# Reshaping a minibinder for a Legionellales ankyrin repeat protein

The starting design is a helical minibinder of 90 residues, set against an ankyrin repeat domain-containing protein from Legionellales.

Target: MTLFPKAQRLEILLGQNFSSKTIFHAIAKYPENINNILSLLPEEHWLESFSTQDDAGNTVFHYAAQYPDSFGRILALLSNEQCLEMLKITNNSSSSVLSRVTDDDKNIEMISKRLPLFKIPPKASDRPPLQ

Starting design: MLKEFKELIQSILQQFSRGFGLEMIHNMFDNEFEEKVEGKGLSKEELEEVFEEVLKEFKEAMPEEFRELFEEMVEEDKEEKIKYYLKKNQ

Co-folded model of the target and the binder:
């Protein structure tokens, strides 16, 4: 409790700004902060936080797909069923999380091992970076 | 009250990396700005005045070395933010 007053924690961590972003949409760029921020958030709020979509329809995983270490780190916190649900979420351009994953063999291998019936779609080489 | 706010900002900057700490404070800025302008039917000029007031308040709460970077961060979406609340407050 050394960081925040308890009453302000959920408002600060779960609040969506004018673009419907929470702080979790930014966390993939900052993997060193993942454990610290999650320690402030009760575990029952983790899935809600990871599934929140901003105005573009992106979850934290759409952004994290371009940051292999953060992507693997966050997925490791989820059950196999939860991973499947998160990987299928599409944004407003109909892009799924999985279609944006970089060619990091560790994360593709982990997904293939944990979710053997899940079909990994072909990479879309013309997809722009997310904003 | 000012002391508690200053302590919260400084705690965020101490416990998280520079970039992520500023992202958290930026979200807090957005929430404070909305709270001050929501439902008040403010003009563009009035929204800009509140924006600068809140920006000054946040900058004064943080160490000097963070102030310019934070200002650049919040100024980047200022026009989009003001445009959003002009429409929403109608």
């Amino acid at each position: 409790m050394t960081l925040f007053p308890k009453a302000q924690r959920l408002e600060i961590l779960l609040g969506q700004n004018f673009s419907s972003k929470t702080i979790f949409h930014a966390i993939a760029k900052y993997p060193e902060n993942i454990n610290n921020i999650l320690s402030l958030l009760p575990e029952e709020h983790w899935l809600e936080s990871f599934s929140t979509q901003d105005d573009a329809g992106n979850t934290v995983f759409h952004y994290a797909a371009q940051y292999p270490d953060s992507f693997g780190r966050i997925l490791a916190l989820l059950s196999n069923e939860q991973c499947l649900e998160m990987l299928k979420i599409t944004n407003n351009s109909s892009s799924s999380v999985l279609s944006r994953v970089t060619d990091d063999d560790k994360n593709i291998e982990m997904i293939s091992k944990r979710l053997p019936l899940f079909k990994i779609p072909p990479k879309a080489s013309d997809r722009p970076p997310l904003q | 009250m000012l002391k508690e706010f200053k302590e919260l900002i400084q705690s965020i900057l101490q416990q998280f990396s520079r970039g992520f700490g500023l992202e958290m404070i930026h979200n807090m800025f957005d929430n404070e700005f909305e709270e001050k302008v929501e439902g008040k039917g403010l003009s563009k000029e009035e929204l800009e005045e509140v924006f600068e007031e809140v920006l000054k308040e946040f900058k004064e709460a943080m160490p000097e070395e963070f102030r310019e970077l934070f200002e650049e961060m919040v100024e980047e979406d200022k026009e989009e933010k003001i445009k959003y609340y002009l429409k929403k407050n109608q």

The binder's first helix rests on the target's L3 and F4. Binder F16, in the following loop, and F20, in the second helix, lie against a largely hydrophobic patch around target I37, while the fourth helix covers target F18.

All structures and binding changes here are computed, not measured. Each design builds on the best so far, the parent sequence.

## Design 1

Would Q to R at position 15 and N to R at 31 hurt the binder's grip? No, they are predicted to improve it. Q15 rested on target L3, whereas the longer R15 hydrogen bonds to target N36 and S39 and lies against L40. R31 turns a marginal contact into a salt bridge with target E11. Either could explain the gain, and both enter the parent sequence.

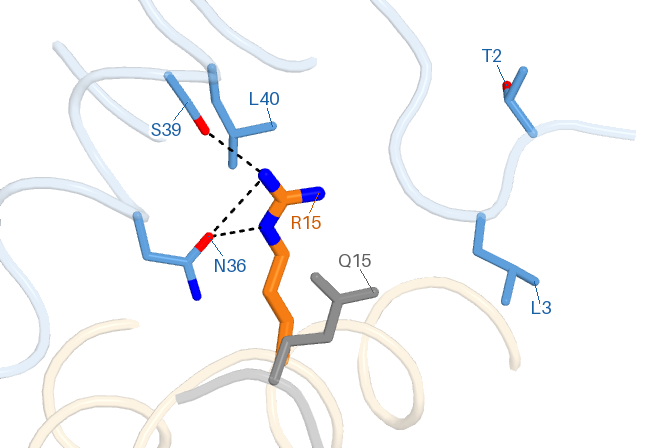
Q to R at 15 near target N36, S39 and L40, with the old side chain gray, the new one orange and the target blue. Only one of the repeated predictions is pictured each time, with dashes for its possible hydrogen bonds; the discussion ignores those that don't recur across predictions.

## Design 2

Is binding gained or reduced with F to H at position 16, M to D at 24, E to F at 80 and K to S at 81? Sharply reduced, the prediction says, with no reliable placement on the target. F16 and M24 both touched target I37, where polar replacements probably fit poorly, though the contacts with target F18 may suffer too.

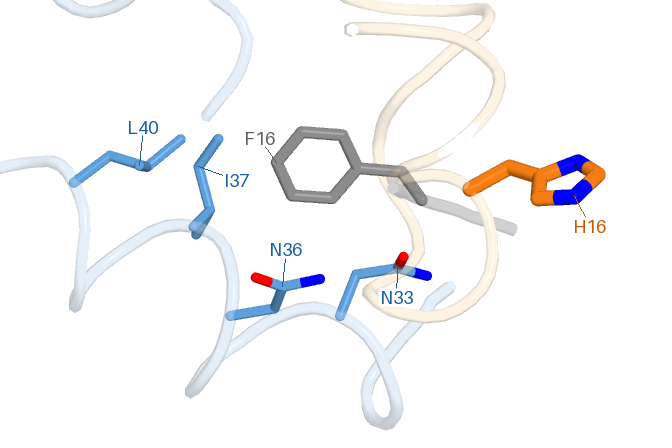
F to H at 16, laid onto the parent's pose, near target N33, N36, I37 and L40.

## Design 3

Does the binder hold on more tightly with S to G at position 11, N to L at 27 and E to R at 35? In the model, yes. L27 gives up a hydrogen bond to the backbone of target K21 but nestles against N17, K21, T22 and I23. G11 only grazes target L3, and position 35 stays out of contact, so leucine's broader packing is the likeliest cause. All three carry forward.

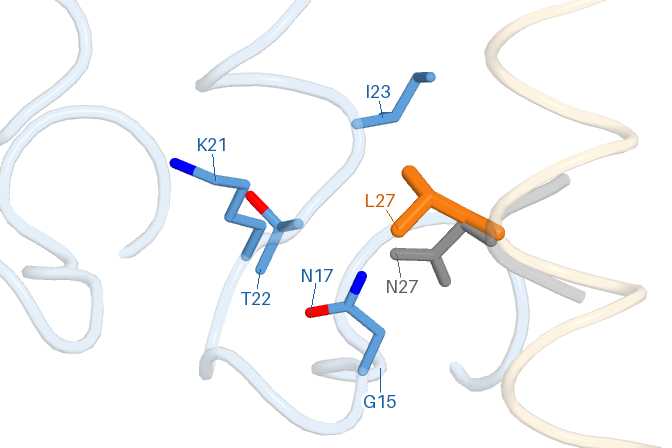
N to L at 27 near target N17, K21, T22 and I23.

## Design 4

Would skipping L to W at position 27, D to E at 30 and E to I at 80 mean missing a better binder? No, predicted binding falls steeply. W27 reaches target I12 and G15 but leaves I23, while binder E30 and I80 keep their predecessors' partners. Tryptophan may be too bulky, but the contacts don't clearly explain so large a drop.

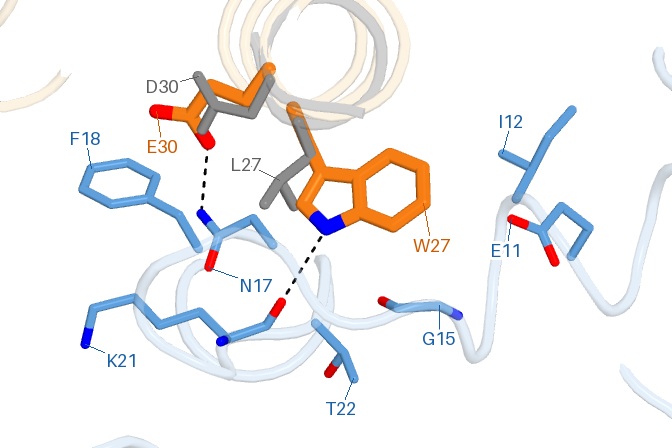
L to W at 27 and D to E at 30 near target I12, N17, F18 and K21.

## Design 5

Would L to F at position 8, R to E at 15, S to A at 17 and L to V at 27 hurt the grip? Yes, they are predicted to weaken it greatly. E15 loses arginine's hydrogen bonds to target N36 and S39. A17 lacks the hydroxyl that bonded to target E32 and N33, and the shorter V27 hardly reaches target I23. Only F8 keeps its position's contacts, so the damage is probably shared.

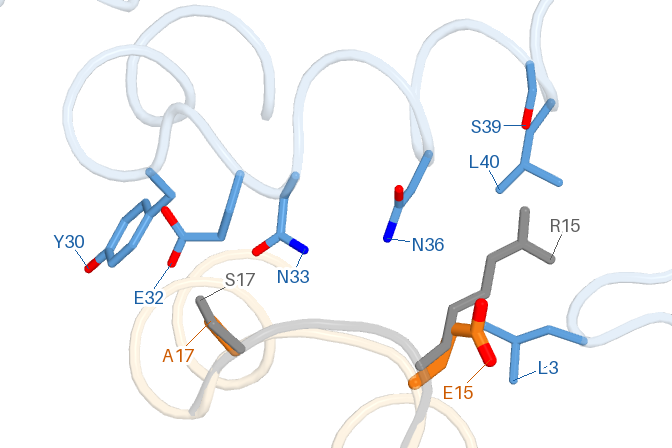
R to E at 15 and S to A at 17 near target E32, N33, N36 and S39.

## Design 6

Is binding gained or reduced with R to Y at position 15, F to Y at 16, E to K at 23 and Y to W at 85? Greatly reduced in the prediction, which finds no dependable binding arrangement. Tyrosine is unlikely to reproduce R15's hydrogen bonds, and at 16 it may push a hydroxyl toward target L3 and I37. Neither effect is tested alone.

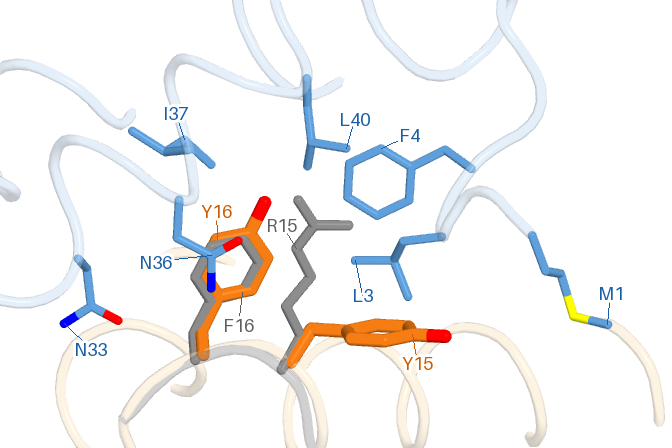
R to Y at 15 and F to Y at 16, laid onto the parent's pose, near target L3, N36, I37 and L40.

## Design 7

Does the binder hold on more tightly with L to S at position 2, L to M at 8, R to F at 31 and D to E at 77? Seemingly yes, by the computed result. F31 gives up the salt bridge to target E11 and lies across I12, G15, Q16 and N17. M8 keeps target F4 but leaves I12, while binder S2 and E77 make little or no contact. The ring's packing is the most plausible benefit, and all four join the parent sequence.

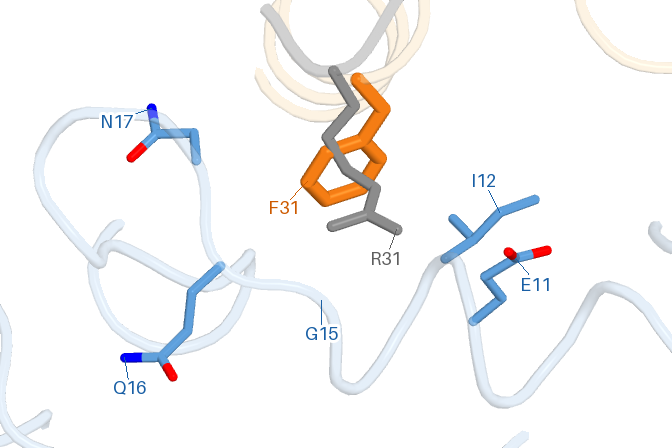
R to F at 31 near target E11, I12, G15, Q16 and N17.

## Design 8

Would passing over F to W at position 16 and E to Y at 23 cost us a better binder? No, predicted binding is far weaker, and the complex is too uncertain to read. F16 sat among target L3, N33, N36 and I37, a space that tryptophan may overfill. Replacing E23, which lay against target A26 and Y30, could also contribute.

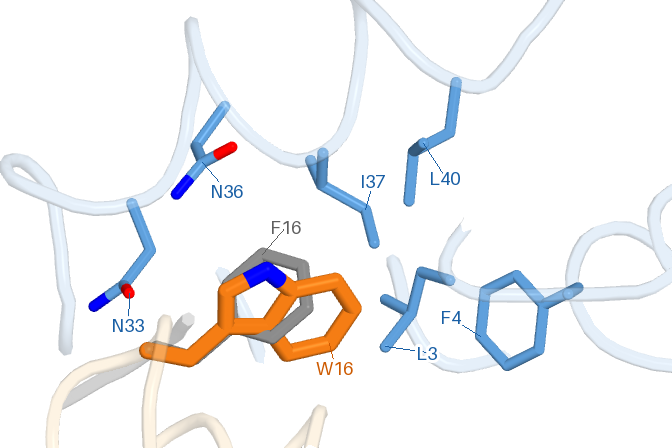
F to W at 16, laid onto the parent's pose, near target L3, N33, N36 and I37.

## Design 9

Would S to E at position 17, F to W at 31 and E to Q at 80 hurt the grip? Yes, modelled binding weakens. E17 still bonds to target N33 but loses E32, whose negative charge may repel it. W31 gains a hydrogen bond to the backbone of target Q16 but no longer packs against Q16 or N17. Q80 stays on target F18.

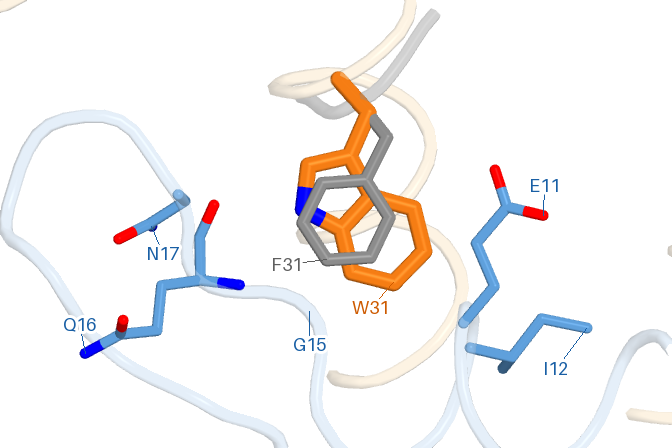
F to W at 31 near target I12, G15, Q16 and N17.

## Design 10

Is binding gained or reduced with F to I at position 16 and Y to H at 85? Heavily reduced, as predicted here. I16 keeps only target L3, losing N33, N36 and I37, and neighboring binder R15 loses its hydrogen bonds to N36. Since Y85 only brushed target F18, the missing ring at 16 is the likelier cause. Hydrophobicity alone seems insufficient.

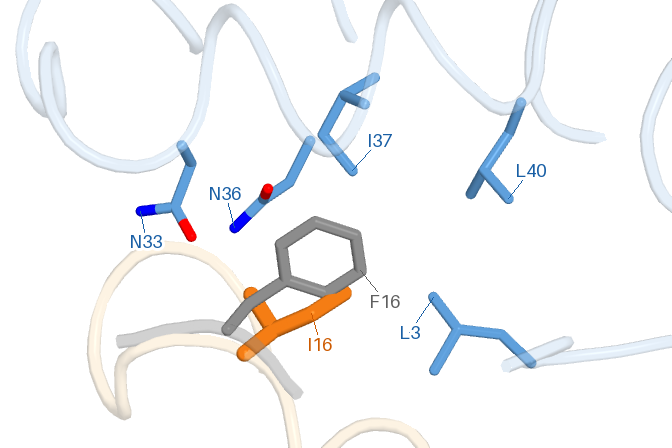
F to I at 16 near target L3, N33, N36 and I37.

## Design 11

Does the binder hold on more tightly with I to L at position 12, F to T at 16 and F to E at 31? Seemingly not; its predicted grip loosens drastically, and no trustworthy complex emerges. Two well-packed rings disappear together. Threonine is probably too small to reach from target L3 to I37, and glutamate brings a like charge near target E11.

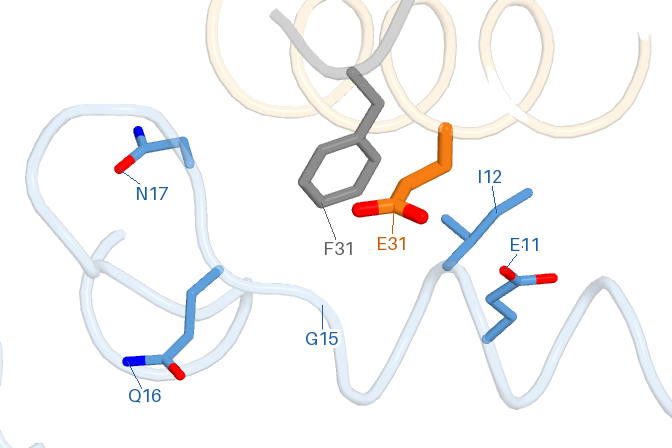
F to E at 31 near target E11, I12, G15 and Q16.

## Design 12

Would leaving out R to T at position 15, M to Y at 24 and Y to M at 85 mean missing a better binder? No, predicted binding drops sharply, leaving the binder's placement unclear. Threonine is probably too short for R15's bonds to target N36 and S39. A rigid tyrosine may also crowd the space where flexible M24 met target F4, I23 and I37.

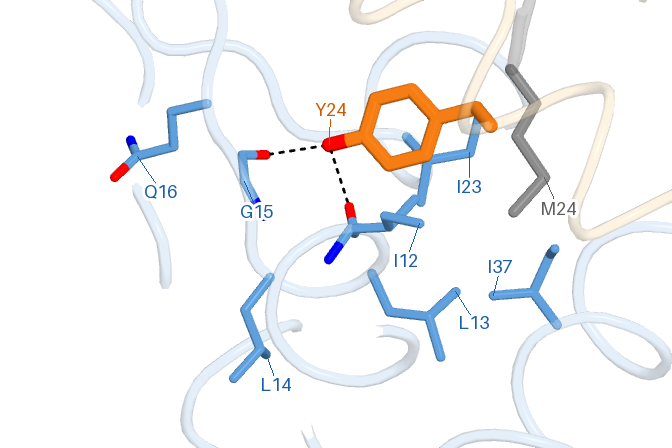
M to Y at 24 near target I12, I23 and I37.

## Design 13

Would I to F at position 12, F to D at 16 and S to F at 17 hurt the grip? Yes, severely, in the model. D16 makes only a backbone hydrogen bond to target N33. F17 takes over contact with target L3 and I37, but serine's bonds to E32 and N33 vanish. Binder F12 loses target L3, and R15 loses its bonds to N36. Moving the ring along by one residue apparently fails to compensate.

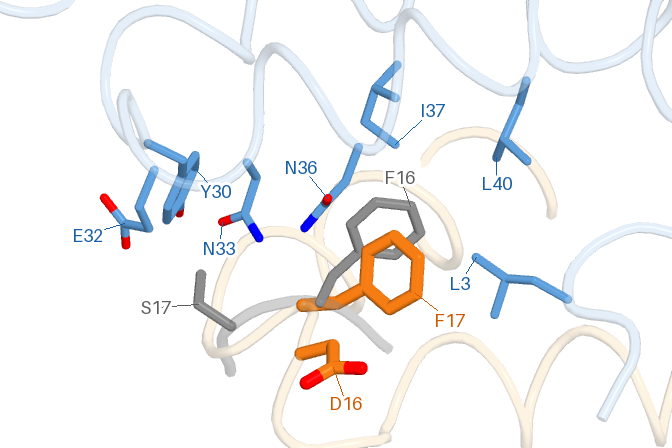
F to D at 16 and S to F at 17 near target L3, E32, N33 and I37.

## Design 14

Is binding gained or reduced with F to L at position 16, G to R at 19 and L to A at 27? Much reduced in the prediction, with no convincing fit to inspect. The smaller side chains at 16 and 27 probably leave gaps beside target I37 and I23. Arginine also adds bulk where G19 grazed target Y30.

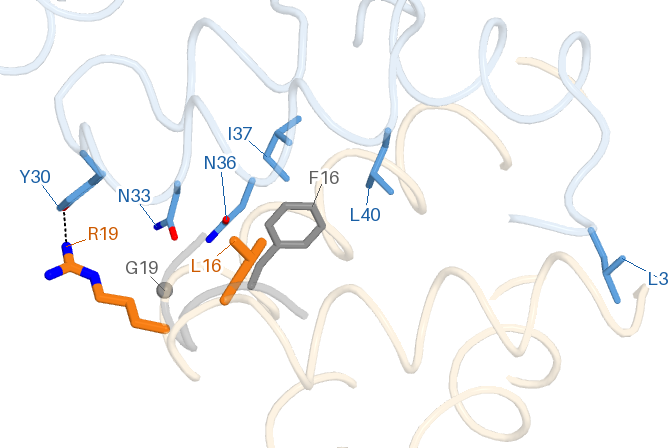
F to L at 16 and G to R at 19 near target L3, Y30, N33 and I37.

## Design 15

Does the binder hold on more tightly with F to T at position 31 and E to I at 80? Seemingly not; the modelled grip loosens. T31 makes no lasting contact where phenylalanine covered target I12, G15, Q16 and N17. I80 still touches target F18, so the lost ring is the more likely explanation.

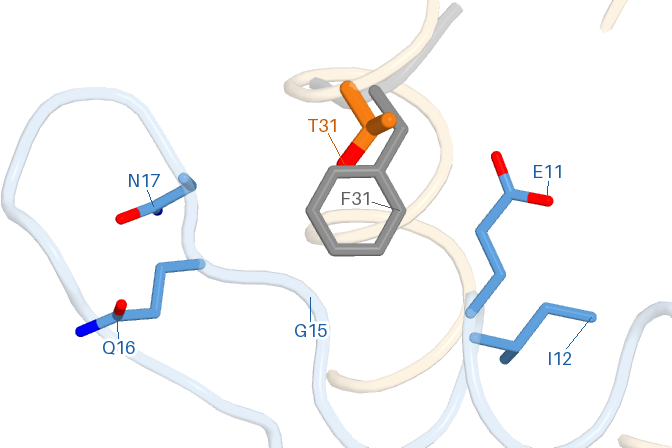
F to T at 31 near target I12, G15, Q16 and N17.

## Design 16

Would setting aside I to K at position 12 and F to I at 31 cost us a better binder? No, predicted binding declines steeply. K12 keeps target F4 but loses L3, bringing a charge to a greasy surface. I31 only skims target E11, I12 and G15, and binder R15 loses part of its hold on N36. Both substitutions plausibly contribute.

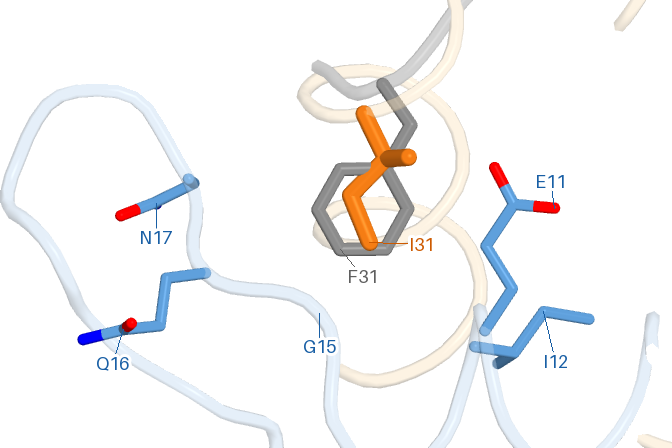
F to I at 31 near target E11, I12 and G15.

## What this target wants

The best overall is design 7, which includes the substitutions from designs 1 and 3. It is predicted to bind far better than the starting design, with a confidently modelled interface.

Final sequence: MSKEFKEMIQGILQRFSRGFGLEMIHLMFDFEFERKVEGKGLSKEELEEVFEEVLKEFKEAMPEEFRELFEEMVEEEKEEKIKYYLKKNQ

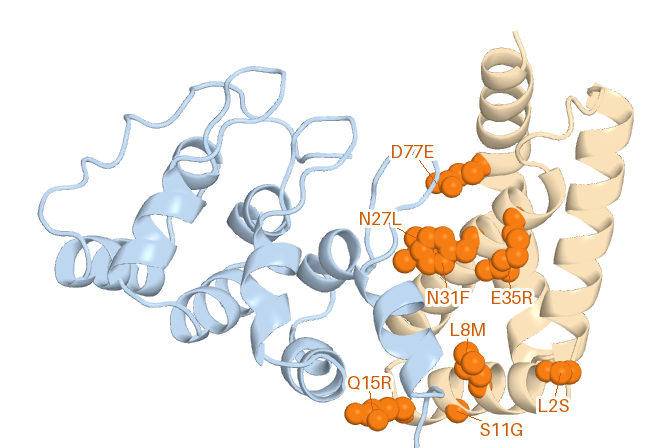
The final complex, with the target pale blue, the binder pale orange and side chains that differ from the start as orange spheres.

The predictions favor a hydrophobic center on the binder: I12 on target L3 and F4, F16 between L3 and I37, and F20 and M24 on I23 and I37. Every design that replaces F16 fares far worse, although none changes it alone. Beside this center, they favor a long hydrogen-bond donor, R15, for target N36 and S39, and a small hydroxyl, S17, for E32 and N33.

Along the target's loop, the preference is for medium-sized L27 against T22 and I23, and the flat ring of F31 across G15 to N17. Binder D30 bonds to target N17 and joins E80, K81 and Y84 around target F18.

The predictions argue against charges in the hydrophobic center, tryptophan at 16, 27 or 31, and smaller replacements for F16, L27 or F31. Because the substitutions always come in groups, each single-position preference remains an inference.